Nanobody variants against an Asgard winged helix-turn-helix regulator

The surface this nanobody covers on its target, a winged helix-turn-helix transcriptional regulator from the Asgard group, consists of a short loop, the helices on either side of it and part of a nearby strand. Acidic side chains are interspersed there with nonpolar ones and with accessible backbone. All structures and binding effects described here are computed, and would take experiments to confirm.

Target sequence: MSDEDLEAWRKRALEKNPQRDPLDEHRRALRAMQNPIRREIISMLKEEALSTDELAKSLNLDEKTLQYHLQFLKDIFFIKIEGNIVDLTPPGVAYARKVLE

Starting nanobody (VHH): EVQLLESGGGEVQPGGSLRLSCAASGFPVSKGRMSWYRQAPGKQREWVSTILVNGFTLYAESVKGRFTISRDNAKNTLYLQMSSLRAEDTAVYYCAKSETRTAKGDNPDDYDYWGQGTLVTVKP

Computed backbone of the complex, before any changes:
């Protein structure tokens, strides 16, 4: 995922909702990522897209607890979920590169 | 170029053990989702086991507790340790690797690279 992909994503997001405050959204994402389970989810997804079942088993979590954490990551736009497959968005890739080096 | 070469197949008595190897080149085994599949004559390829990039392992119910997938990063080799072998385990065994981030581990169409296979025969 390139820096140009992230910038294109941000432009489309701002066009959909011009009242967005990107600095506040960034700050909320940083606070949400203090949780070690959510950091581990992003770390695993950096390497490959994973199904919800694979994530739950890898983390030794029940599905309800996993969905709780996935919702946090979805709300800050770090992941996308298609069917049962979880993968990073451009913001999620950017976070993973910056923090999980 | 990615290449996979299986070895270690052979004839074995019921209850016996074999260790299959898949020598990989062109990528580090630690960075790939890799799987073992098997195919008995006249049947579709059947998923056996997957090792995820993060090292977590998954098994088909039919082999759980009897087979162990592992990898040796220094030798760049994937292994399948098989024990308590049964007649229904007779098949050609393949290792496989996906090129894409979206591989799901149980769908052979999601795997881009395959070895030529190694035959395991469990005798009565």
């Amino acid at each position: 995922m390139s820096d140009e992909d992230l910038e294109a994503w941000r432009k489309r997001a701002l066009e959909k909702n011009p009242q967005r405050d990107p600095l506040d959204e960034h700050r909320r994402a940083l606070r949400a990522m203090q949780n070690p389970i959510r950091r581990e989810i992003i770390s695993m997804l950096k390497e490959e897209a994973l199904s919800t079942d694979e994530l739950a088993k890898s983390l030794n979590l029940d599905e309800k607890t996993l969905q709780y954490h996935l919702q946090f990551l979805k709300d800050i736009f770090f992941i996308k979920i298609e069917g049962n497959i979880v993968d990073l968005t451009p913001p999620g890739v950017a976070y993973a590169r910056k923090v999980l080096e | 170029e990615v290449q996979l070469l299986e070895s270690g197949g052979g004839e074995v008595q019921p209850g016996g053990s074999l260790r299959l190897s898949c020598a990989a080149s062109g990528f580090p085994v630690s960075k790939g989702r890799m799987s073992w599949y098997r195919q008995a004559p006249g049947k579709q390829r059947e998923w056996v086991s997957t090792i995820l990039v993060n090292g977590f392992t998954l098994y088909a119910e039919s082999v759980k507790g009897r087979f162990t997938i592992s990898r040796d990063n220094a030798k760049n080799t994937l292994y399948l340790q098989m024990s308590s072998l049964r007649a229904e385990d007779t098949a050609v065994y393949y290792c496989a690797k996906s090129e894409t981030r979206t591989a799901k581990g149980d769908n052979p169409d999601d795997y881009d690279y395959w070895g030529q296979g190694t035959l395991v025969t469990v005798k009565p």

Residues are numbered sequentially along each chain, not by an antibody scheme. In the starting design, Arg33 in the binder's CDR1 loop forms salt bridges with target Glu48 and Glu54. In CDR2, Leu52 lies against target Leu50 and Glu54, Val53 against Glu47 and Glu48, and Phe56 against Lys57 and Ser58. In CDR3, Arg101 hydrogen-bonds to the target backbone at Leu45, Lys46 and Ala49 and pairs with Asp87, while Lys104 rests on target Ile85. Each mutant is made from, and compared with, the best design so far, called the parent.

It would seem from the prediction that R33L leaves affinity for the target far lower. Binder Arg33 offers a positive charge to Glu48 in the target loop and Glu54 in the following helix. Leucine is shorter and uncharged, so it can form neither salt bridge, and the mutant cannot be placed reliably on the target. Charge pairing here probably helps anchor the nanobody, and Arg33 stays.

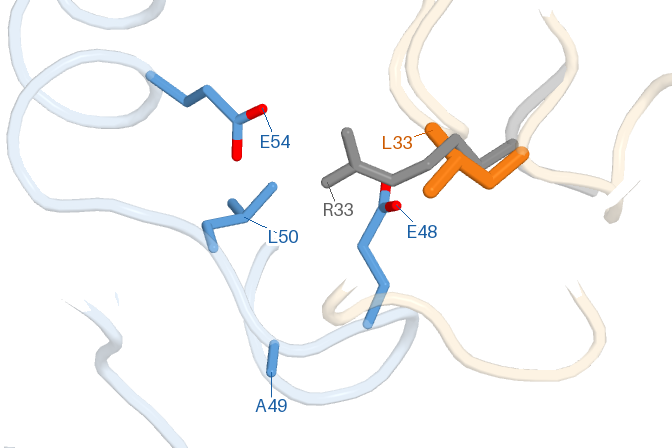
Binder R33L laid onto the parent's pose, with the old side chain gray, the new one orange, and target Glu48, Ala49, Leu50 and Glu54 blue. Throughout, dashed lines are the polar contacts of just the one model drawn; the text follows the consensus of the predictions, so the two can differ.

The K104A mutant is assessed next, and its computed binding is on par with the parent's. Lys104 in CDR3 leans on target Ile85, whereas alanine only grazes that residue and Leu50, Ser51 and Glu54. Neither the long chain nor its charge appears to contribute much. The parent is unchanged.

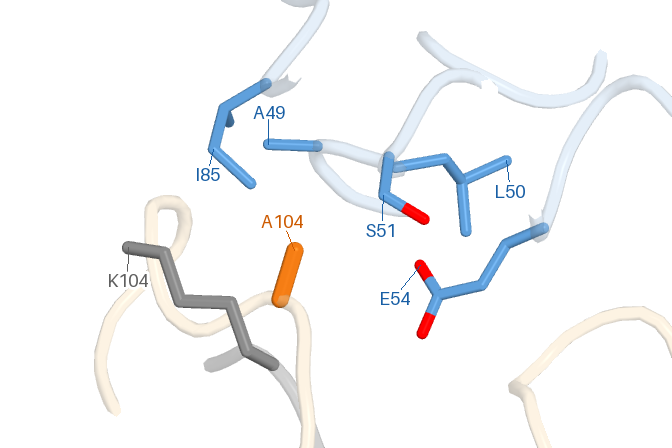
Binder K104A beside target Ala49, Leu50, Ser51, Glu54 and Ile85.

N54H and T102Y together on the binder: predicted binding is up against the parent. In CDR2, Asn54 only brushes the target, while histidine settles against Met44, Leu50 and Ser58 and hydrogen-bonds to that serine. In CDR3, Thr102 hardly reaches target Ala49, while tyrosine spreads over Ala49, Leu50, Ser51 and Ile85. Binder Lys104 loses its packing against Ile85. Both rings plausibly fill space that the smaller residues leave open, but this mutant alone cannot divide the credit. It becomes the parent.

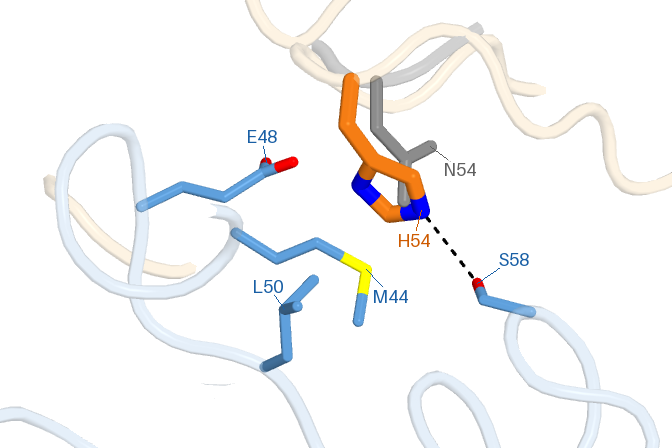
Binder N54H among target Met44, Glu48, Leu50 and Ser58.

The F56Y mutant, set against this new parent, is predicted to be an equivalent binder. Either ring at this CDR2 position lies along Lys57 and Ser58 of the target helix, and the added hydroxyl finds no hydrogen bond to the target. Binder Leu58 picks up a contact with target Glu54, to no evident benefit. Phe56 is retained.

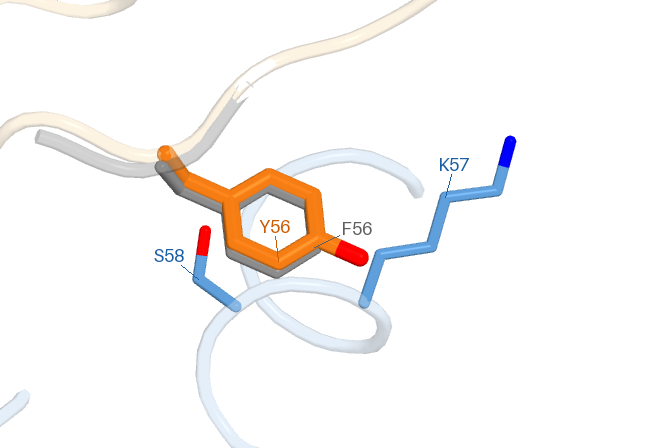
Binder F56Y next to target Lys57 and Ser58.

G105P would seem to leave modelled affinity higher. Gly105 in CDR3 has no lasting contact with the target, and proline only skims target Glu54, so direct contacts do not explain the gain. One possibility is that replacing the most flexible residue with the most constrained helps hold CDR3 in its binding shape. Pro105 is carried forward.

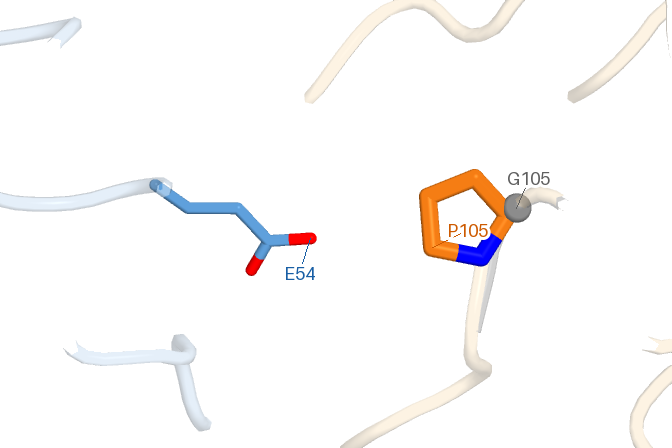
Binder G105P near target Glu54.

For the Y102R mutant, computed binding is far weaker than the parent's. Binder Tyr102 by now covers target Ala49, Leu50, Ser51, Glu54 and Ile85, and hydrogen-bonds to Glu54. Arginine keeps the Ile85 contact and makes a salt bridge with target Glu82, but gives up the rest, and neighboring binder Arg101 loses its packing against target Asp87. A new charge pair apparently cannot repay the loss of the ring's broad fit, even on an acidic surface. Tyr102 stays.

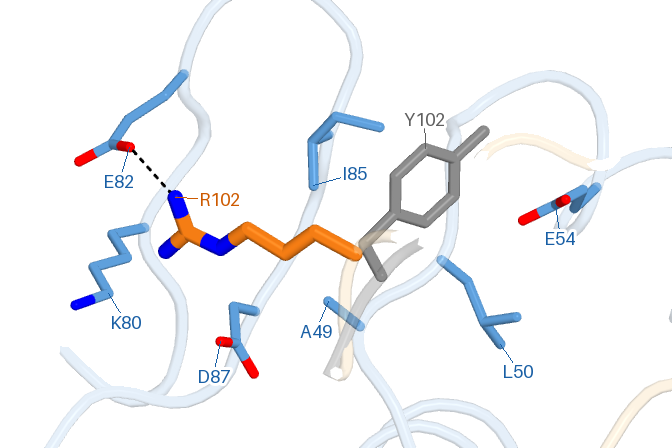
Binder Y102R with target Ala49, Leu50, Glu54, Lys80, Glu82, Ile85 and Asp87.

With L52V on the binder, predicted binding is flat against the parent. In the parent this CDR2 leucine rests on target Glu54, while the shorter valine meets Leu50 instead. Binder His54 gains a backbone hydrogen bond to target Glu48 but loses its packing against Ser58, and binder Arg33 loses a hydrogen bond to the backbone of target Ala49. These shifts may roughly cancel, and Leu52 is kept.

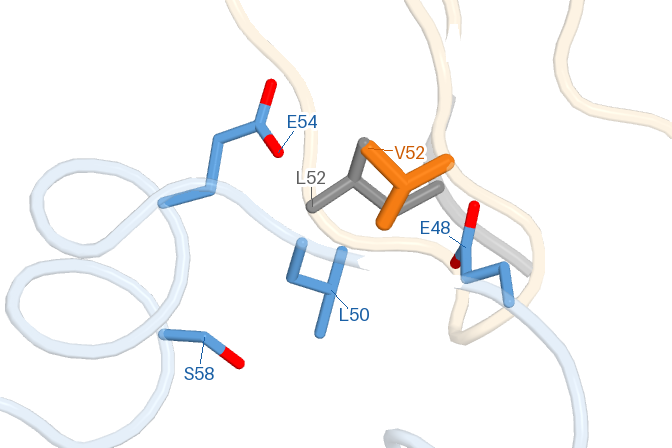
Binder L52V among target Glu48, Leu50, Glu54 and Ser58.

Set against the parent, the Y102I mutant is expected to be a much weaker binder. Of the target patch under the tyrosine, isoleucine holds only Ala49. The hydrogen bond to target Glu54 goes, as does the packing of binder Arg101 against target Asp87. A branched nonpolar side chain seems unable to span this site, and the mutation is dropped.

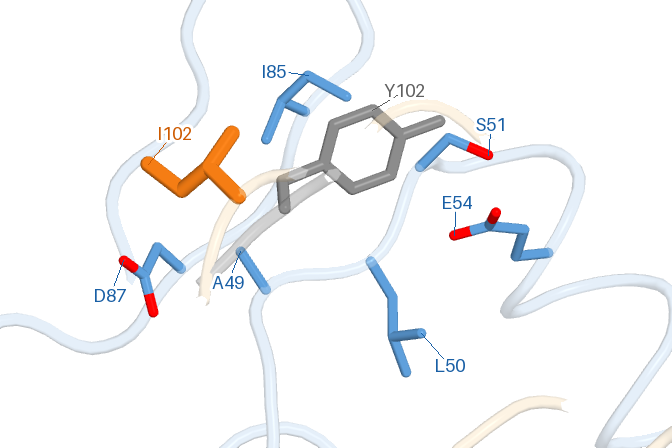
Binder Y102I with target Ala49, Leu50, Ser51, Glu54, Ile85 and Asp87.

It appears that K31R combined with Y102E leaves predicted affinity far lower. In the parent, Lys31 of CDR1 forms a salt bridge with target Glu47, and Tyr102 lies across the target loop. The mutant has no dependable bound arrangement. Arginine preserves the charge at position 31, whereas glutamate removes the ring and would bring a negative charge near target Glu54. That makes Y102E the likelier cause, though neither mutation is tested alone. Neither is kept.

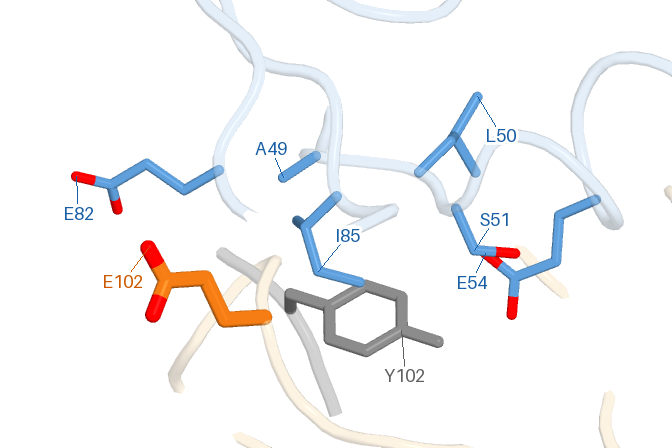
Binder Y102E laid onto the parent's pose, with target Ala49, Leu50, Ser51, Glu54, Glu82 and Ile85.

When the Y102L mutant is assessed, its modelled binding is much weaker than the parent's. Leucine is nonpolar and fairly large, but lacks both the flat face that binder Tyr102 lays on the target loop and a group that could hydrogen-bond to target Glu54. No trustworthy complex emerges, which suggests that hydrophobicity alone is insufficient here. The parent stands.

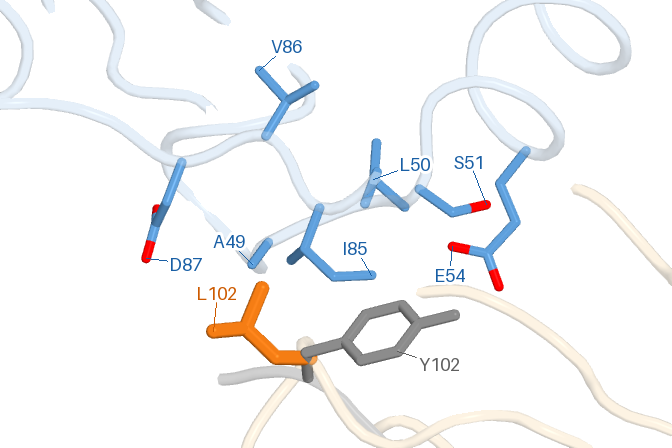
Binder Y102L superposed on the parent's pose, near target Ala49, Leu50, Ser51, Glu54 and Ile85 to Asp87.

F56H on the binder: computed binding is level with the parent. Histidine sits against target Lys57 and Ser58 just as phenylalanine does. Taken with the tyrosine mutant, this implies that the position accepts rings of differing size and polarity, although whether it needs a ring at all is untested. Phe56 remains.

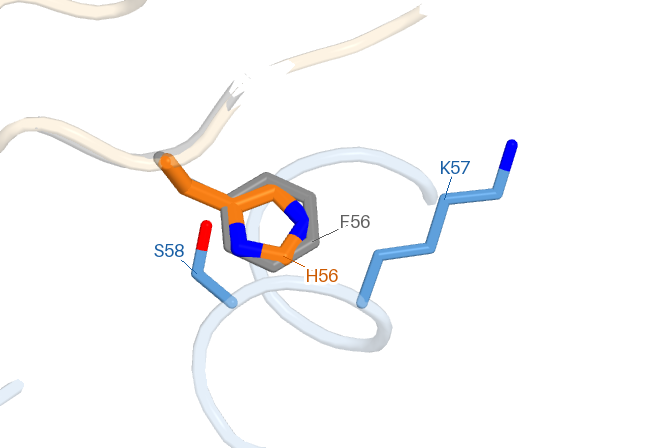
Binder F56H next to target Lys57 and Ser58.

The H54F mutant, compared with the parent, is predicted to be a far weaker binder. Binder His54 fits among target Met44, Leu50 and Ser58, with a hydrogen bond to the serine. Phenylalanine is somewhat larger and has no polar ring atoms, and the mutant's position on the target is left uncertain. Crowding, loss of the hydrogen bond or both could be responsible. His54 is kept.

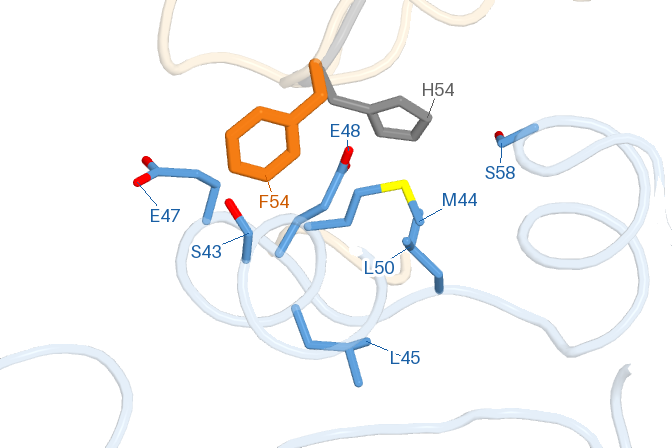
Binder H54F laid onto the parent's pose, with target residues including Met44, Glu48, Leu50 and Ser58.

L58I together with Y102R would seem to leave computed affinity far lower. In the parent, Leu58 of CDR2 and Tyr102 of CDR3 both touch target Glu54, and with both replaced there is no convincing placement of the nanobody. Y102R alone already carries a large predicted penalty and could account for this one, so the effect of L58I is unknown. Both mutations are set aside.

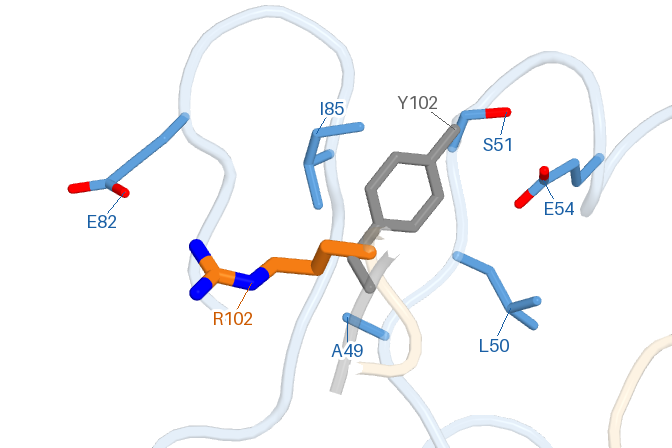
Binder Y102R in the double mutant, laid onto the parent's pose, with target Ala49, Leu50, Ser51, Glu54, Glu82 and Ile85.

The H54N mutant restores the starting residue, and its predicted binding is on par with the parent's. Asparagine gives up histidine's packing against target Met44, Leu50 and Ser58, but keeps the hydrogen bond to Ser58 and adds a backbone hydrogen bond to Glu48. Since asparagine is tolerated and phenylalanine is not, a compact polar group seems to matter more than a ring. The result also points to T102Y as the main source of the earlier joint gain. The parent keeps His54.

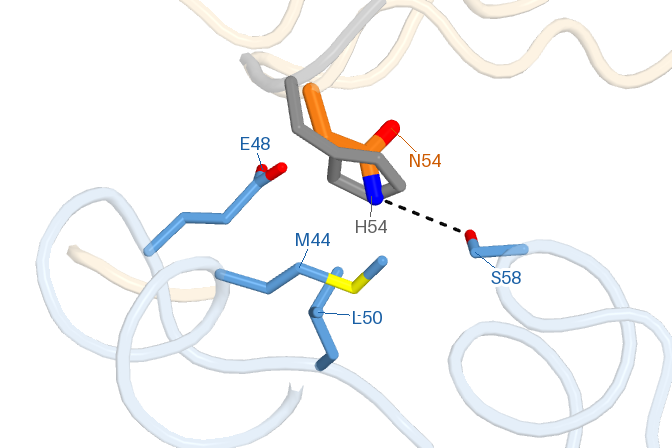
Binder H54N among target Met44, Glu48, Leu50 and Ser58.

With Y102V on the binder, modelled binding is sharply down against the parent. Valine touches target Ile85 but loses the loop residues and Glu54, and binder Arg101 again ceases to pack against target Asp87. Like isoleucine, it is probably too short to reach across the patch that tyrosine covers. It is not adopted.

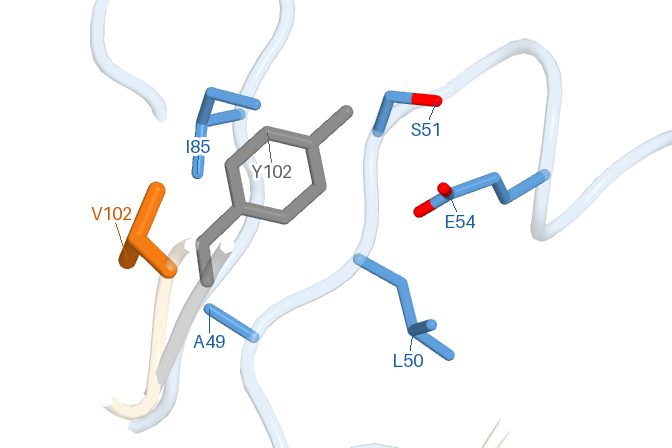
Binder Y102V with target Ala49, Leu50, Ser51, Glu54 and Ile85.

Beside the parent, the Y102N mutant is expected to bind the target far more weakly. Asparagine can make hydrogen bonds, but has neither the reach of binder Tyr102 toward target Glu54 nor its broad surface, and no reliable binding mode is found. Polarity alone appears to serve no better than hydrophobicity alone. Tyr102 is retained.

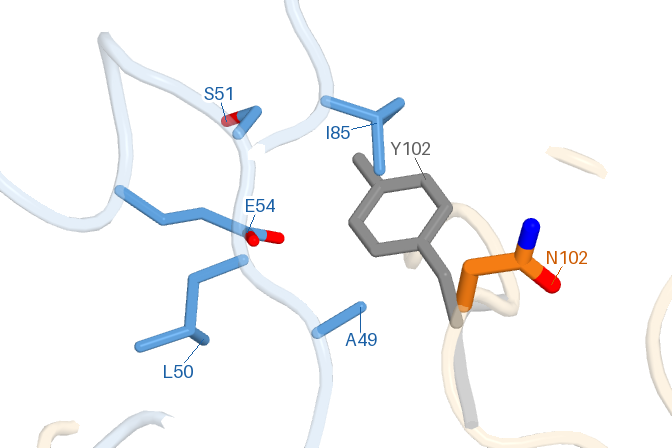
Binder Y102N superposed on the parent's pose, with target Ala49, Leu50, Ser51, Glu54 and Ile85.

It would seem that V53A leaves predicted affinity higher. At this CDR2 position, alanine preserves valine's contacts with target Glu47 and Glu48, including the backbone hydrogen bond to Glu48. The difference shows at binder Arg33, which gains packing and a backbone hydrogen bond with that same glutamate. The smaller side chain may let the acidic loop sit more closely against the nanobody. This mutant becomes the parent.

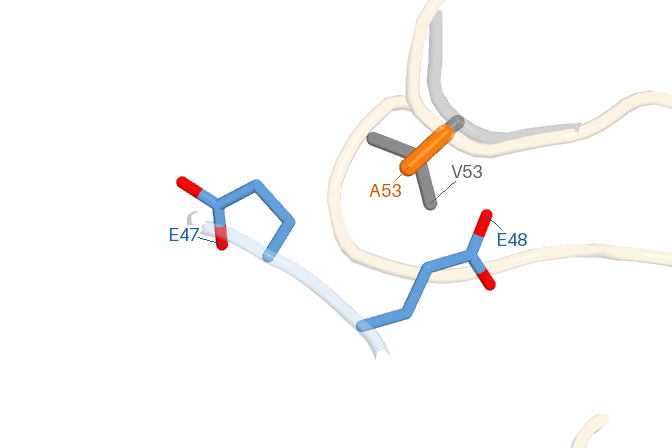
Binder V53A beside target Glu47 and Glu48.

For the mutant carrying H54Y and R101K, computed binding is far weaker than the parent's. Binder His54 hydrogen-bonds to target Ser58, while Arg101 ties the target backbone at Leu45 and Ala49 to Asp87 and lies along Glu48. The mutant cannot be positioned with any assurance. Tyrosine may be too bulky at position 54, as phenylalanine may be, and lysine keeps the charge but lacks arginine's flat array of hydrogen-bond donors. Either could explain the loss, and neither is carried forward.

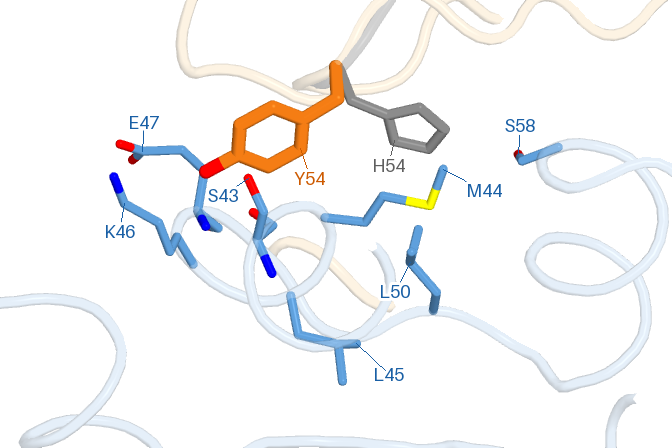
Binder H54Y laid onto the parent's pose, with target Ser43 to Glu47, Leu50 and Ser58.

Y102A on the binder: predicted binding is far below the parent's. Alanine makes only glancing contact with target Ala49 and Ile85, the hydrogen bond to Glu54 is gone, and binder Arg101 loses its packing against target Asp87. That last loss recurs in every replacement of Tyr102 that can be placed on the target, so the tyrosine may also help position its neighbor. The parent is unchanged.

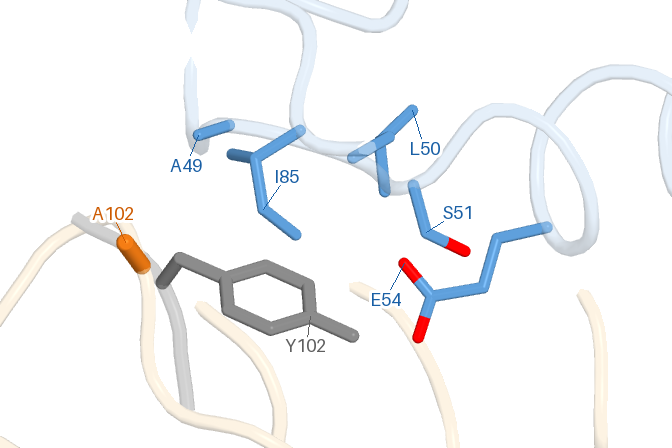
Binder Y102A with target Ala49, Leu50, Ser51, Glu54 and Ile85.

The best design of the series carries V53A, N54H, T102Y and G105P. It is predicted to bind far better than the starting nanobody, and its interface is modelled with confidence.

Final sequence: EVQLLESGGGEVQPGGSLRLSCAASGFPVSKGRMSWYRQAPGKQREWVSTILAHGFTLYAESVKGRFTISRDNAKNTLYLQMSSLRAEDTAVYYCAKSETRYAKPDNPDDYDYWGQGTLVTVKP

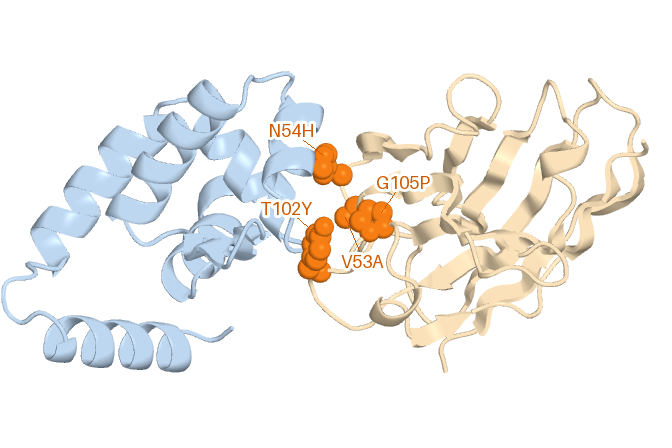
The whole final complex, with the target pale blue, the binder pale orange and the side chains that differ from the start as orange spheres.

The predictions favor a binder that grips the target loop from Glu47 to Ser51 and pairs with the acidic residues in and around it. That means arginine at binder position 33, facing target Glu48 and Glu54, and tyrosine at 102, covering the loop and Ile85 while hydrogen-bonding to Glu54. Binder Arg101, which links the target backbone to Asp87, also looks worth keeping, although it is never changed alone.

Around these anchors, the predictions favor a small residue at binder position 53, a compact hydrogen-bonding one such as histidine or asparagine at 54, and proline at 105. Positions 52, 56 and 104 tolerate the substitutions tried. The changes to avoid are leucine in place of Arg33, phenylalanine and probably tyrosine at 54, and trading Tyr102 for an aliphatic, small polar or charged side chain.